A minibinder against a Flavobacteriales LytTR-type domain

The binder covers a surface made of helices, a short stretch of strand and the loops between them. Leucines and cysteines give it hydrophobic patches, with acidic and basic side chains around them. The target is an HTH LytTR-type domain-containing protein from a Flavobacteriales bacterium. All structures and binding outcomes here are computed, and none is measured.

Target sequence: MMVLRAPLVLRTAHGPQLFDARTLLRFDAEDKYARATTTDGRRIVVLHPLSDLEERLCCGERIGDLLFARTHRSCIVALHHVSGMDKLRNLVFDEHPAAPLSKRAWQELADLLGSLRHRRP

Starting binder, 85 residues: DLADELEEIIESMPFGDEYKRFKRRLRRYIRDLRRGRVSRGFLSAISFVMLFLRISMGEDSARYRRIERRLRRIFRGLFRRLRAQ

Here is the predicted structure of the unmutated complex.
């Protein structure tokens, strides 16, 4: 028995597969398709280009605790899994490789997060 | 229209002087939208506003949820325009 809070069906080489979207960390461009990375580290090629994934994940009405964004031309990131930013302009996850930000996206997020800091003496 | 709604949302937020660079960039995006142009950066900025509000207001806040629904609707409209360009 499987209980899914955010069911999402994606096509794979082995046919359609049901994911819990809460367990999806990021998608990276791979040829004309994408590779999904799960929070437990599995990497699965999905037969969807990033532009289709962006429309499904970023434009749809979803359960409001998930937030996906296309932060780089080659990457969609689950922002709700991000733990920070690093000095090399990457999004940091707990125990996973950092995801790239485009220069523009990095600038915008850095400006916004920099505004959250308390004032320095 | 999308530009007016987004401007209303931004002006309803308690943005102080520490956010002035970000606010200036959002106003530039809104101006471009009124001229019929949508950039990839605009979509990213909307997503980052949602993240910021989630952190500052709490994801379970009724106020946040209401604003989030409006921002997602705006995002969808902007996405469709970007694809049409």
């Amino acid at each position: 028995m499987m209980v899914l809070r955010a069911p999402l069906v994606l096509r794979t080489a082995h046919g359609p597969q049901l994911f819990d979207a809460r367990t999806l960390l990021r998608f990276d461009a791979e040829d004309k398709y994408a590779r999904a990375t799960t929070t437990d580290g599995r990497r699965i090629v999905v037969l969807h280009p990033l532009s289709d994934l962006e429309e499904r994940l970023c434009c749809g009405e979803r359960i409001g605790d998930l937030l996906f964004a296309r932060t780089h031309r080659s990457c969609i990131v689950a922002l709700h899994h991000v733990s920070g930013m690093d000095k090399l302009r990457n999004l940091v996850f707990d125990e996973h490789p950092a995801a790239p930000l485009s220069k523009r996206a990095w600038q915008e997020l850095a400006d916004l997060l920099g505004s959250l800091r308390h004032r320095r003496p | 229209d999308l530009a007016d709604e987004l401007e209303e949302i931004i002006e309803s937020m308690p943005f102080g002087d520490e956010y002035k660079r970000f606010k200036r960039r959002l106003r530039r995006y809104i101006r471009d939208l009124r001229r019929g142009r949508v950039s990839r950066g605009f979509l990213s900025a909307i997503s980052f506003v949602m993240l910021f509000l989630r952190i500052s207001m709490g994801e379970d806040s009724a106020r946040y949820r209401r604003i989030e629904r409006r921002l997602r609707r705006i995002f969808r409209g902007l996405f469709r325009r970007l694809r049409a360009q």

The binder's helix 2 lies against the target's Glu108, Asp111 and Leu112. Helix 3 reaches Leu67, Leu79, Ala105 and Leu109, and helix 4 covers the stretch from Glu54 to Cys59. Each design is built on, and compared with, the working design, meaning the best so far. Edits always name binder positions.

F22G removes the ring of Phe22 in helix 2, which rests on the target's Leu112. The modeled complex suggests that binding is about unchanged, and the edit is set aside. Gly22 makes no lasting contact, while the binder's Arg65 picks up the target's Arg62. The ring seems dispensable here, perhaps because other binder residues also cover Leu112.

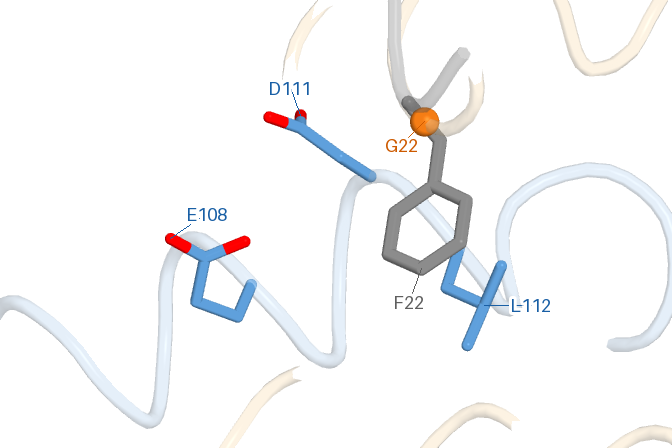
F22G near Glu108, Asp111 and Leu112, with the old side chain gray, the new one orange and target residues blue. Dashes in these pictures mark polar contacts in a single prediction; the text counts only contacts that most of the models share.

R40A shortens Arg40 in helix 3, which forms a salt bridge with the target's Glu54 and lies near the like charge of Arg70. With this edit, predicted binding appears greatly diminished, so Arg40 stays. The model cannot place the variant reliably, which leaves the cause uncertain. A methyl group may be too little for this charged patch.

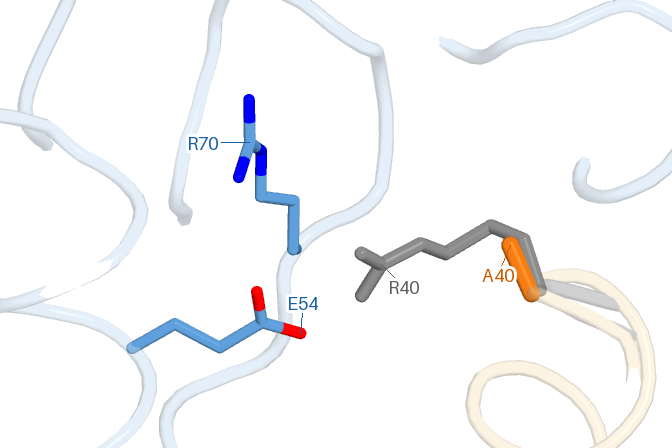
R40A overlaid on the earlier pose, with target Glu54 and Arg70.

M50Y replaces Met50 in helix 3, which sits against the target's Leu67. Given this edit, the binder is expected to bind worse, and methionine is retained. No dependable bound arrangement emerges. A flexible methionine may fit around the leucine more easily than a rigid ring with a polar tip.

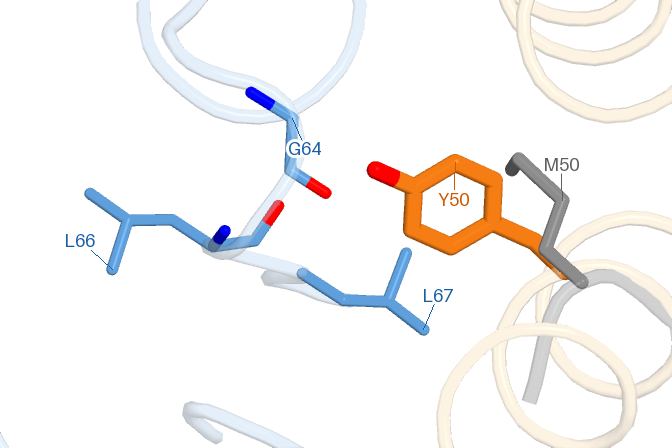
M50Y overlaid on the earlier pose, with target Gly64, Leu66 and Leu67.

V49S changes Val49 in helix 3, which only grazes the target's Leu112. Computed binding is much tighter, and this becomes the working design. Ser49 is just as marginal a contact, so the contacts do not explain the gain. Losing a bulky branch might let the helix settle differently.

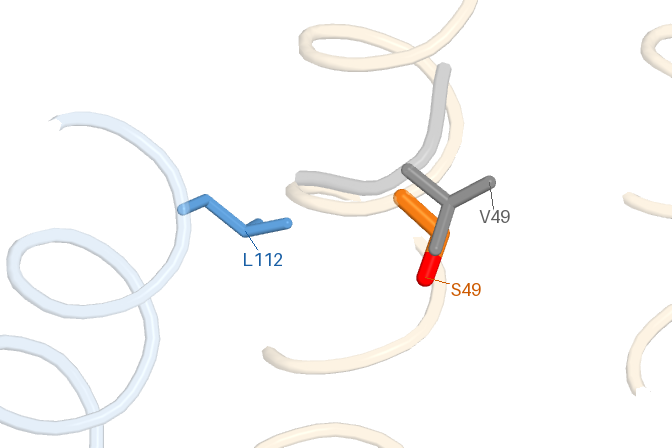
V49S beside target Leu112.

R54Y replaces Arg54 in helix 3. The arginine lies on the target's Asp65 and Leu67, hydrogen bonds to the Asp65 backbone and comes near the like charge of Arg62. The model suggests that the edit loosens binding greatly, and it is dropped. Tyr54 finds no stable partner, and the binder's Glu18 loses a salt bridge to the target's Arg119, although Tyr19 and Arg21 of the binder gain contacts. A stiff aromatic ring probably suits this polar loop poorly.

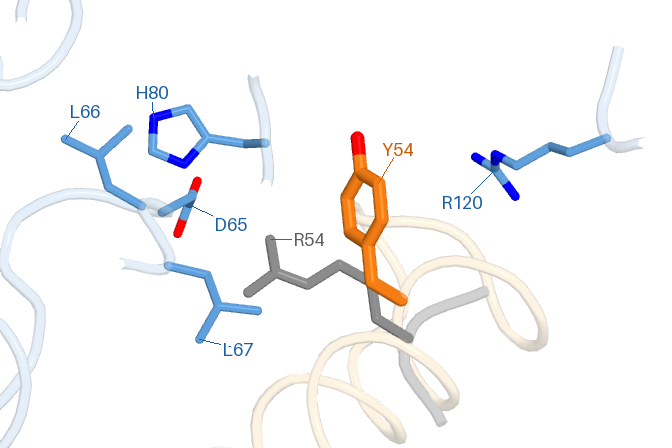
R54Y with target Asp65, Leu66, Leu67, His80 and Arg120.

A45K lengthens Ala45 in helix 3, which just brushes the target's Glu108. Predicted binding appears essentially unaffected, and alanine remains. Lys45 lies along Glu108 and forms a salt bridge with it, but also approaches the target's Arg104, and the Glu18 bridge is again lost. Attraction and repulsion may cancel.

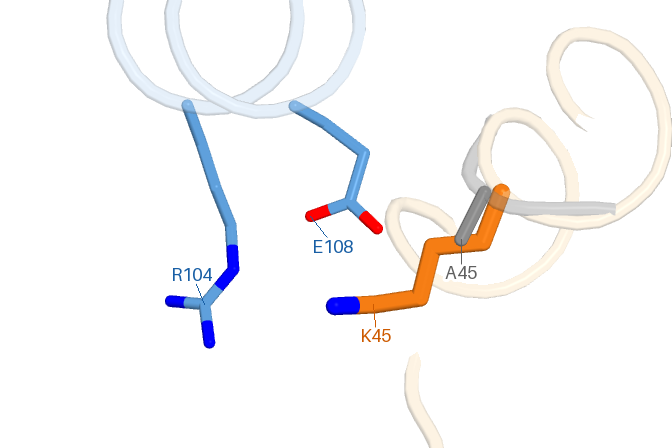
A45K with target Arg104 and Glu108.

Y19Q and S44T come together. Tyr19, in a binder loop, now leans on and hydrogen bonds to the target's Arg119, while Ser44 in helix 3 scarcely reaches Arg70. With both edits the binder is expected to bind better, and both enter the working design. Gln19 lies on the target's Leu112 and hydrogen bonds to its backbone, and Thr44 meets Ala105. Elsewhere, the binder's Arg72 gains a hydrogen bond to the Gly64 backbone, and the Glu18 bridge and some like-charge approaches disappear. The glutamine's amide and the threonine's added methyl could each help, but their shares cannot be separated.

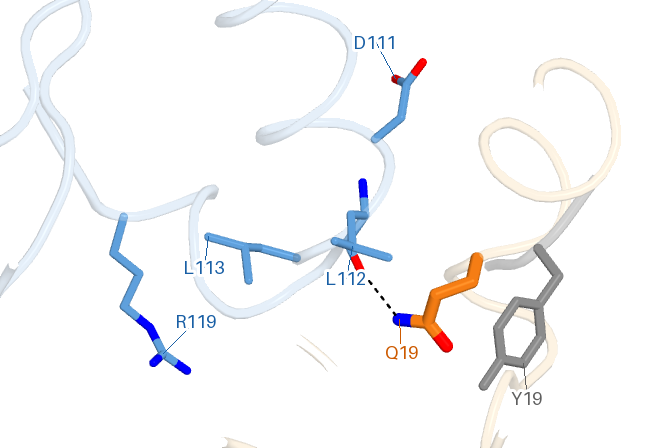
Y19Q with target Asp111, Leu112, Leu113 and Arg119.

R40E reverses the charge of Arg40, still paired with the target's Glu54 and close to Arg70. Computed binding is about the same, and the working design keeps arginine. Glu40 sits near the like charge of Glu54, while the binder's Arg54 gains contacts with the target's Asp65 and Leu66. The salt bridge therefore seems inessential. Taken with R40A, made on an earlier design, this suggests that side-chain length or polarity matters more than the sign of the charge.

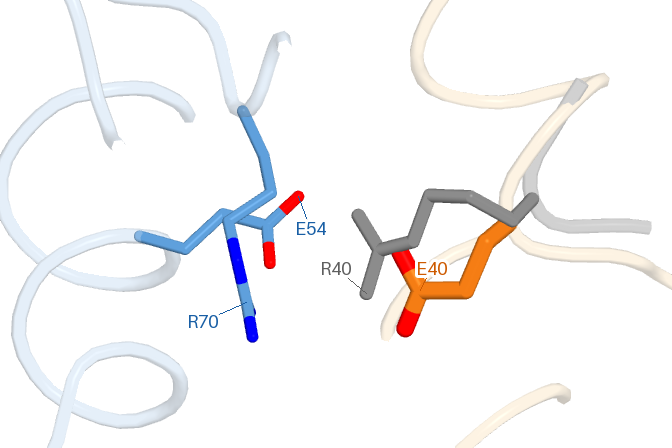
R40E with target Glu54 and Arg70.

T44K and R72Q are paired. Thr44 rests on the target's Ala105, and Arg72 in helix 4 hydrogen bonds to the backbones of Gly64 and Leu66. The modeled complex points to looser binding, so neither is kept. Lys44 lies on the target's Thr71, Gln72 hydrogen bonds to Arg62 and the Cys58 backbone, and the binder's Phe48 loses Leu79. Lysine may crowd helix 3, or glutamine may hold the target loop less well; either edit could be responsible.

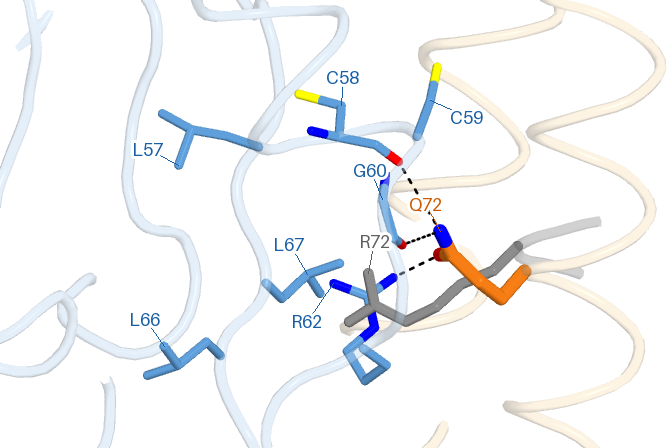
R72Q with target Leu57, Cys58, Cys59, Gly60, Arg62, Leu66 and Leu67.

E68K flips the charge of Glu68 in helix 4, which hardly meets the target's Gly64. Binding appears unaffected in the prediction, and glutamate stays. Lys68 adds a hydrogen bond to the Gly64 backbone and a salt bridge with Asp65. Such bonds at an interface's edge may earn little, since water competes for them.

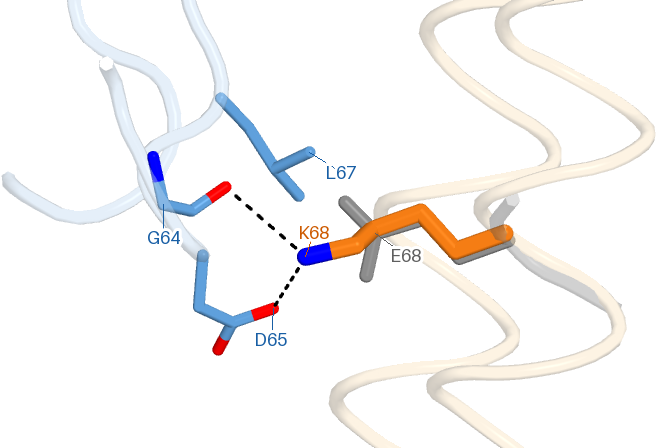
E68K with target Gly64, Asp65 and Leu67.

F52M replaces Phe52 in helix 3, which presses on the target's Leu112. The binder is predicted to bind much as before, and the edit is left out. Met52 covers the same leucine, suggesting that hydrophobic contact serves here with or without a ring.

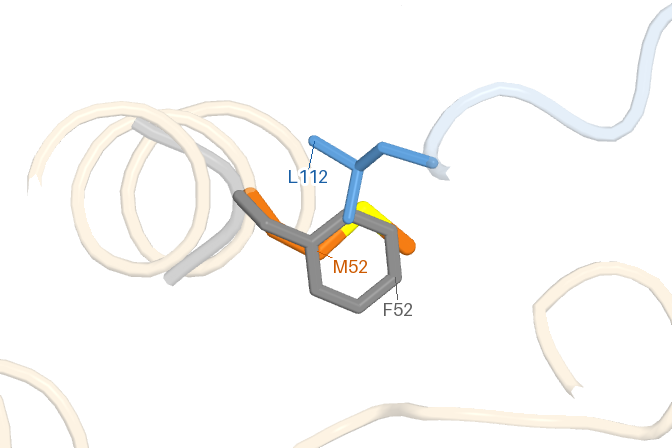
F52M beside target Leu112.

F22L returns to Phe22, which now spans the target's Glu108, Asp111 and Leu112. Computed binding is weaker, so phenylalanine stays. Leu22 keeps Asp111 and Leu112 but loses Glu108, which the binder's Arg25 and Thr44 engage. Since glycine is tolerated in the starting design, lost contact area alone is a poor explanation. The branched shape may fit awkwardly, or the intervening edits may have made the ring matter more.

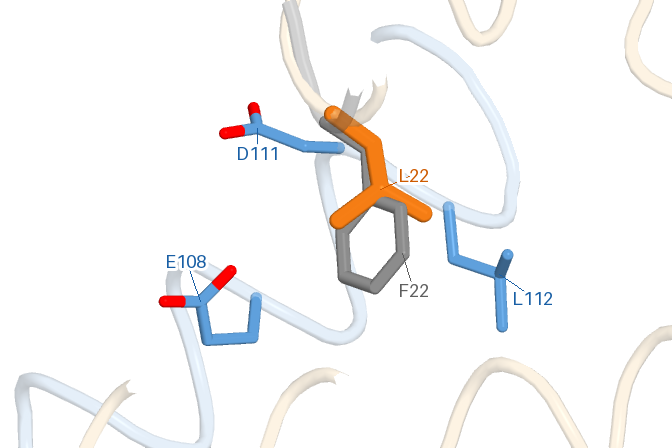
F22L with target Glu108, Asp111 and Leu112.

Q19W enlarges Gln19, which lies on the target's Leu112 and hydrogen bonds to its backbone. The model suggests that this loosens binding, and glutamine is retained. Trp19 still covers the leucine but lacks the hydrogen bond, and the binder's Arg72 loses its bond to Gly64. A slim polar side chain seems to suit this spot better than a large ring.

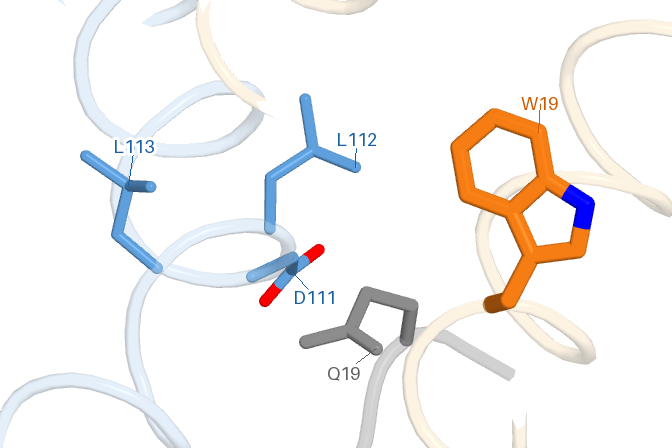
Q19W with target Asp111, Leu112 and Leu113.

T44N and E68F change Thr44, which rests on the target's Ala105, and Glu68, which skims Gly64. Predicted binding appears about the same with the pair, and neither is carried forward. Asn44 only brushes its target neighbors, while Phe68 settles on Asp65 and Leu67. A loss may offset a gain, or both edits may be neutral.

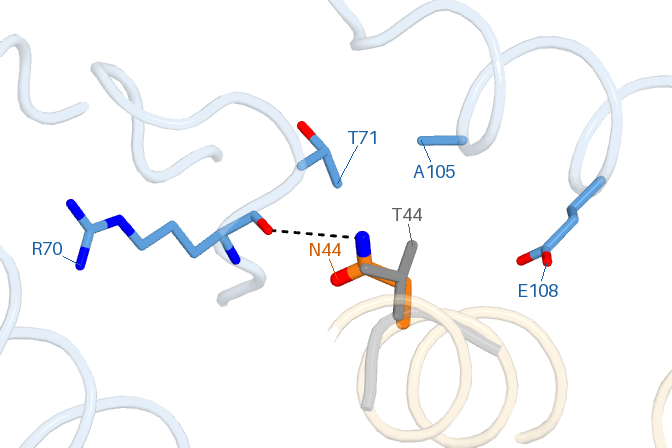
T44N with target Arg70, Thr71, Ala105 and Glu108.

R54Q neutralizes Arg54, which at this stage hydrogen bonds to the target's Asp65 backbone. With this edit the binder is expected to bind better, and it joins the working design. Gln54 makes only glancing contact with Asp65 and Leu67, but the binder's Glu68 now lies against the target's Arg62 and forms a salt bridge with it. Removing a positive charge may let that loop rearrange, although the binder's Arg65 also ends up near Arg62. Tyrosine removes the charge too, so glutamine's smaller, flexible shape probably matters.

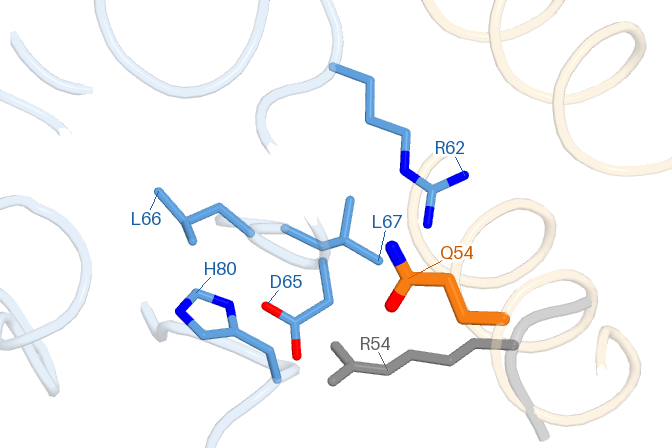
R54Q with target Arg62, Asp65, Leu66, Leu67 and His80.

L51F enlarges Leu51 in helix 3, which nestles against the target's Leu67 and Leu79. Computed binding is essentially unaltered, and leucine remains. Phe51 keeps Leu79 and exchanges Leu67 for Leu109, apparently an even trade of hydrophobic contacts.

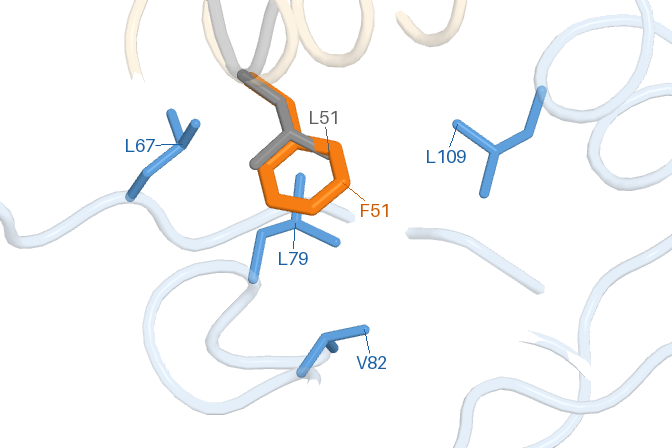
L51F with target Leu67, Leu79, Val82 and Leu109.

R76L replaces Arg76 in helix 4, which lies on the target's Cys59. The modeled complex suggests looser binding, and arginine stays. Leu76 touches the same cysteine, so the contacts offer no explanation. Arginine's charge may suit the acidic surroundings.

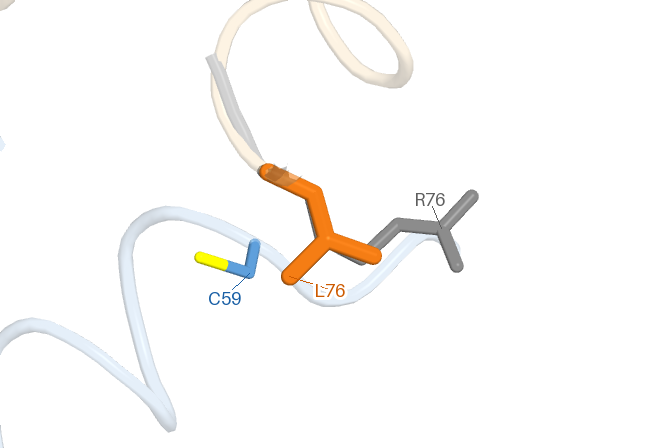
R76L beside target Cys59.

The best design overall carries Y19Q, S44T, V49S and R54Q. Its interface is modeled with confidence, and it is predicted to bind far better than the start.

Final binder: DLADELEEIIESMPFGDEQKRFKRRLRRYIRDLRRGRVSRGFLTAISFSMLFLQISMGEDSARYRRIERRLRRIFRGLFRRLRAQ

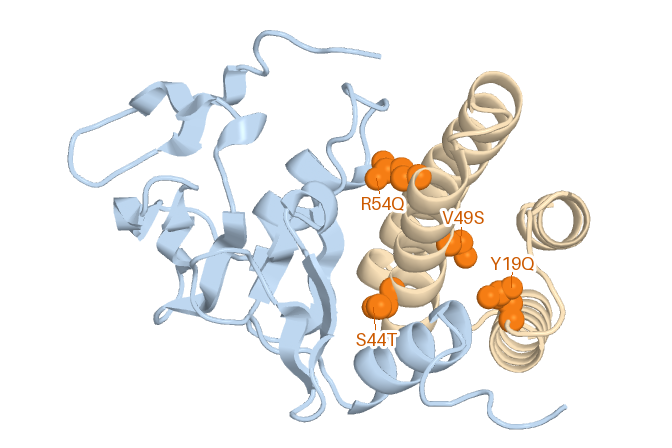
The final complex, with the target pale blue, the binder pale orange and the changed side chains as orange spheres.

The predictions favor a hydrophobic center on helix 3. The binder's Phe48, never edited, spans the target's Thr71, Leu79, Ala105, Glu108 and Leu109. Around it, they favor methionine at binder position 50, leucine or phenylalanine at 51, and phenylalanine or methionine at 52. Also unedited are Phe75 and Phe79, which cover the target's Cys59 and its neighbors, and Tyr29 and Arg83, which bond to the target's Glu108 and Glu55.

Elsewhere on the binder, the predictions favor modest polar side chains: serine at 49, glutamine at 54, and glutamine at 19 together with threonine at 44. They support a long charged residue at 40, phenylalanine at 22 and arginine at 76. They argue against tryptophan at 19, tyrosine at 50 or 54, alanine at 40, leucine at 22 or 76, and Lys44 combined with Gln72. Adding salt bridges through lysine at 45 or 68 brings no predicted gain.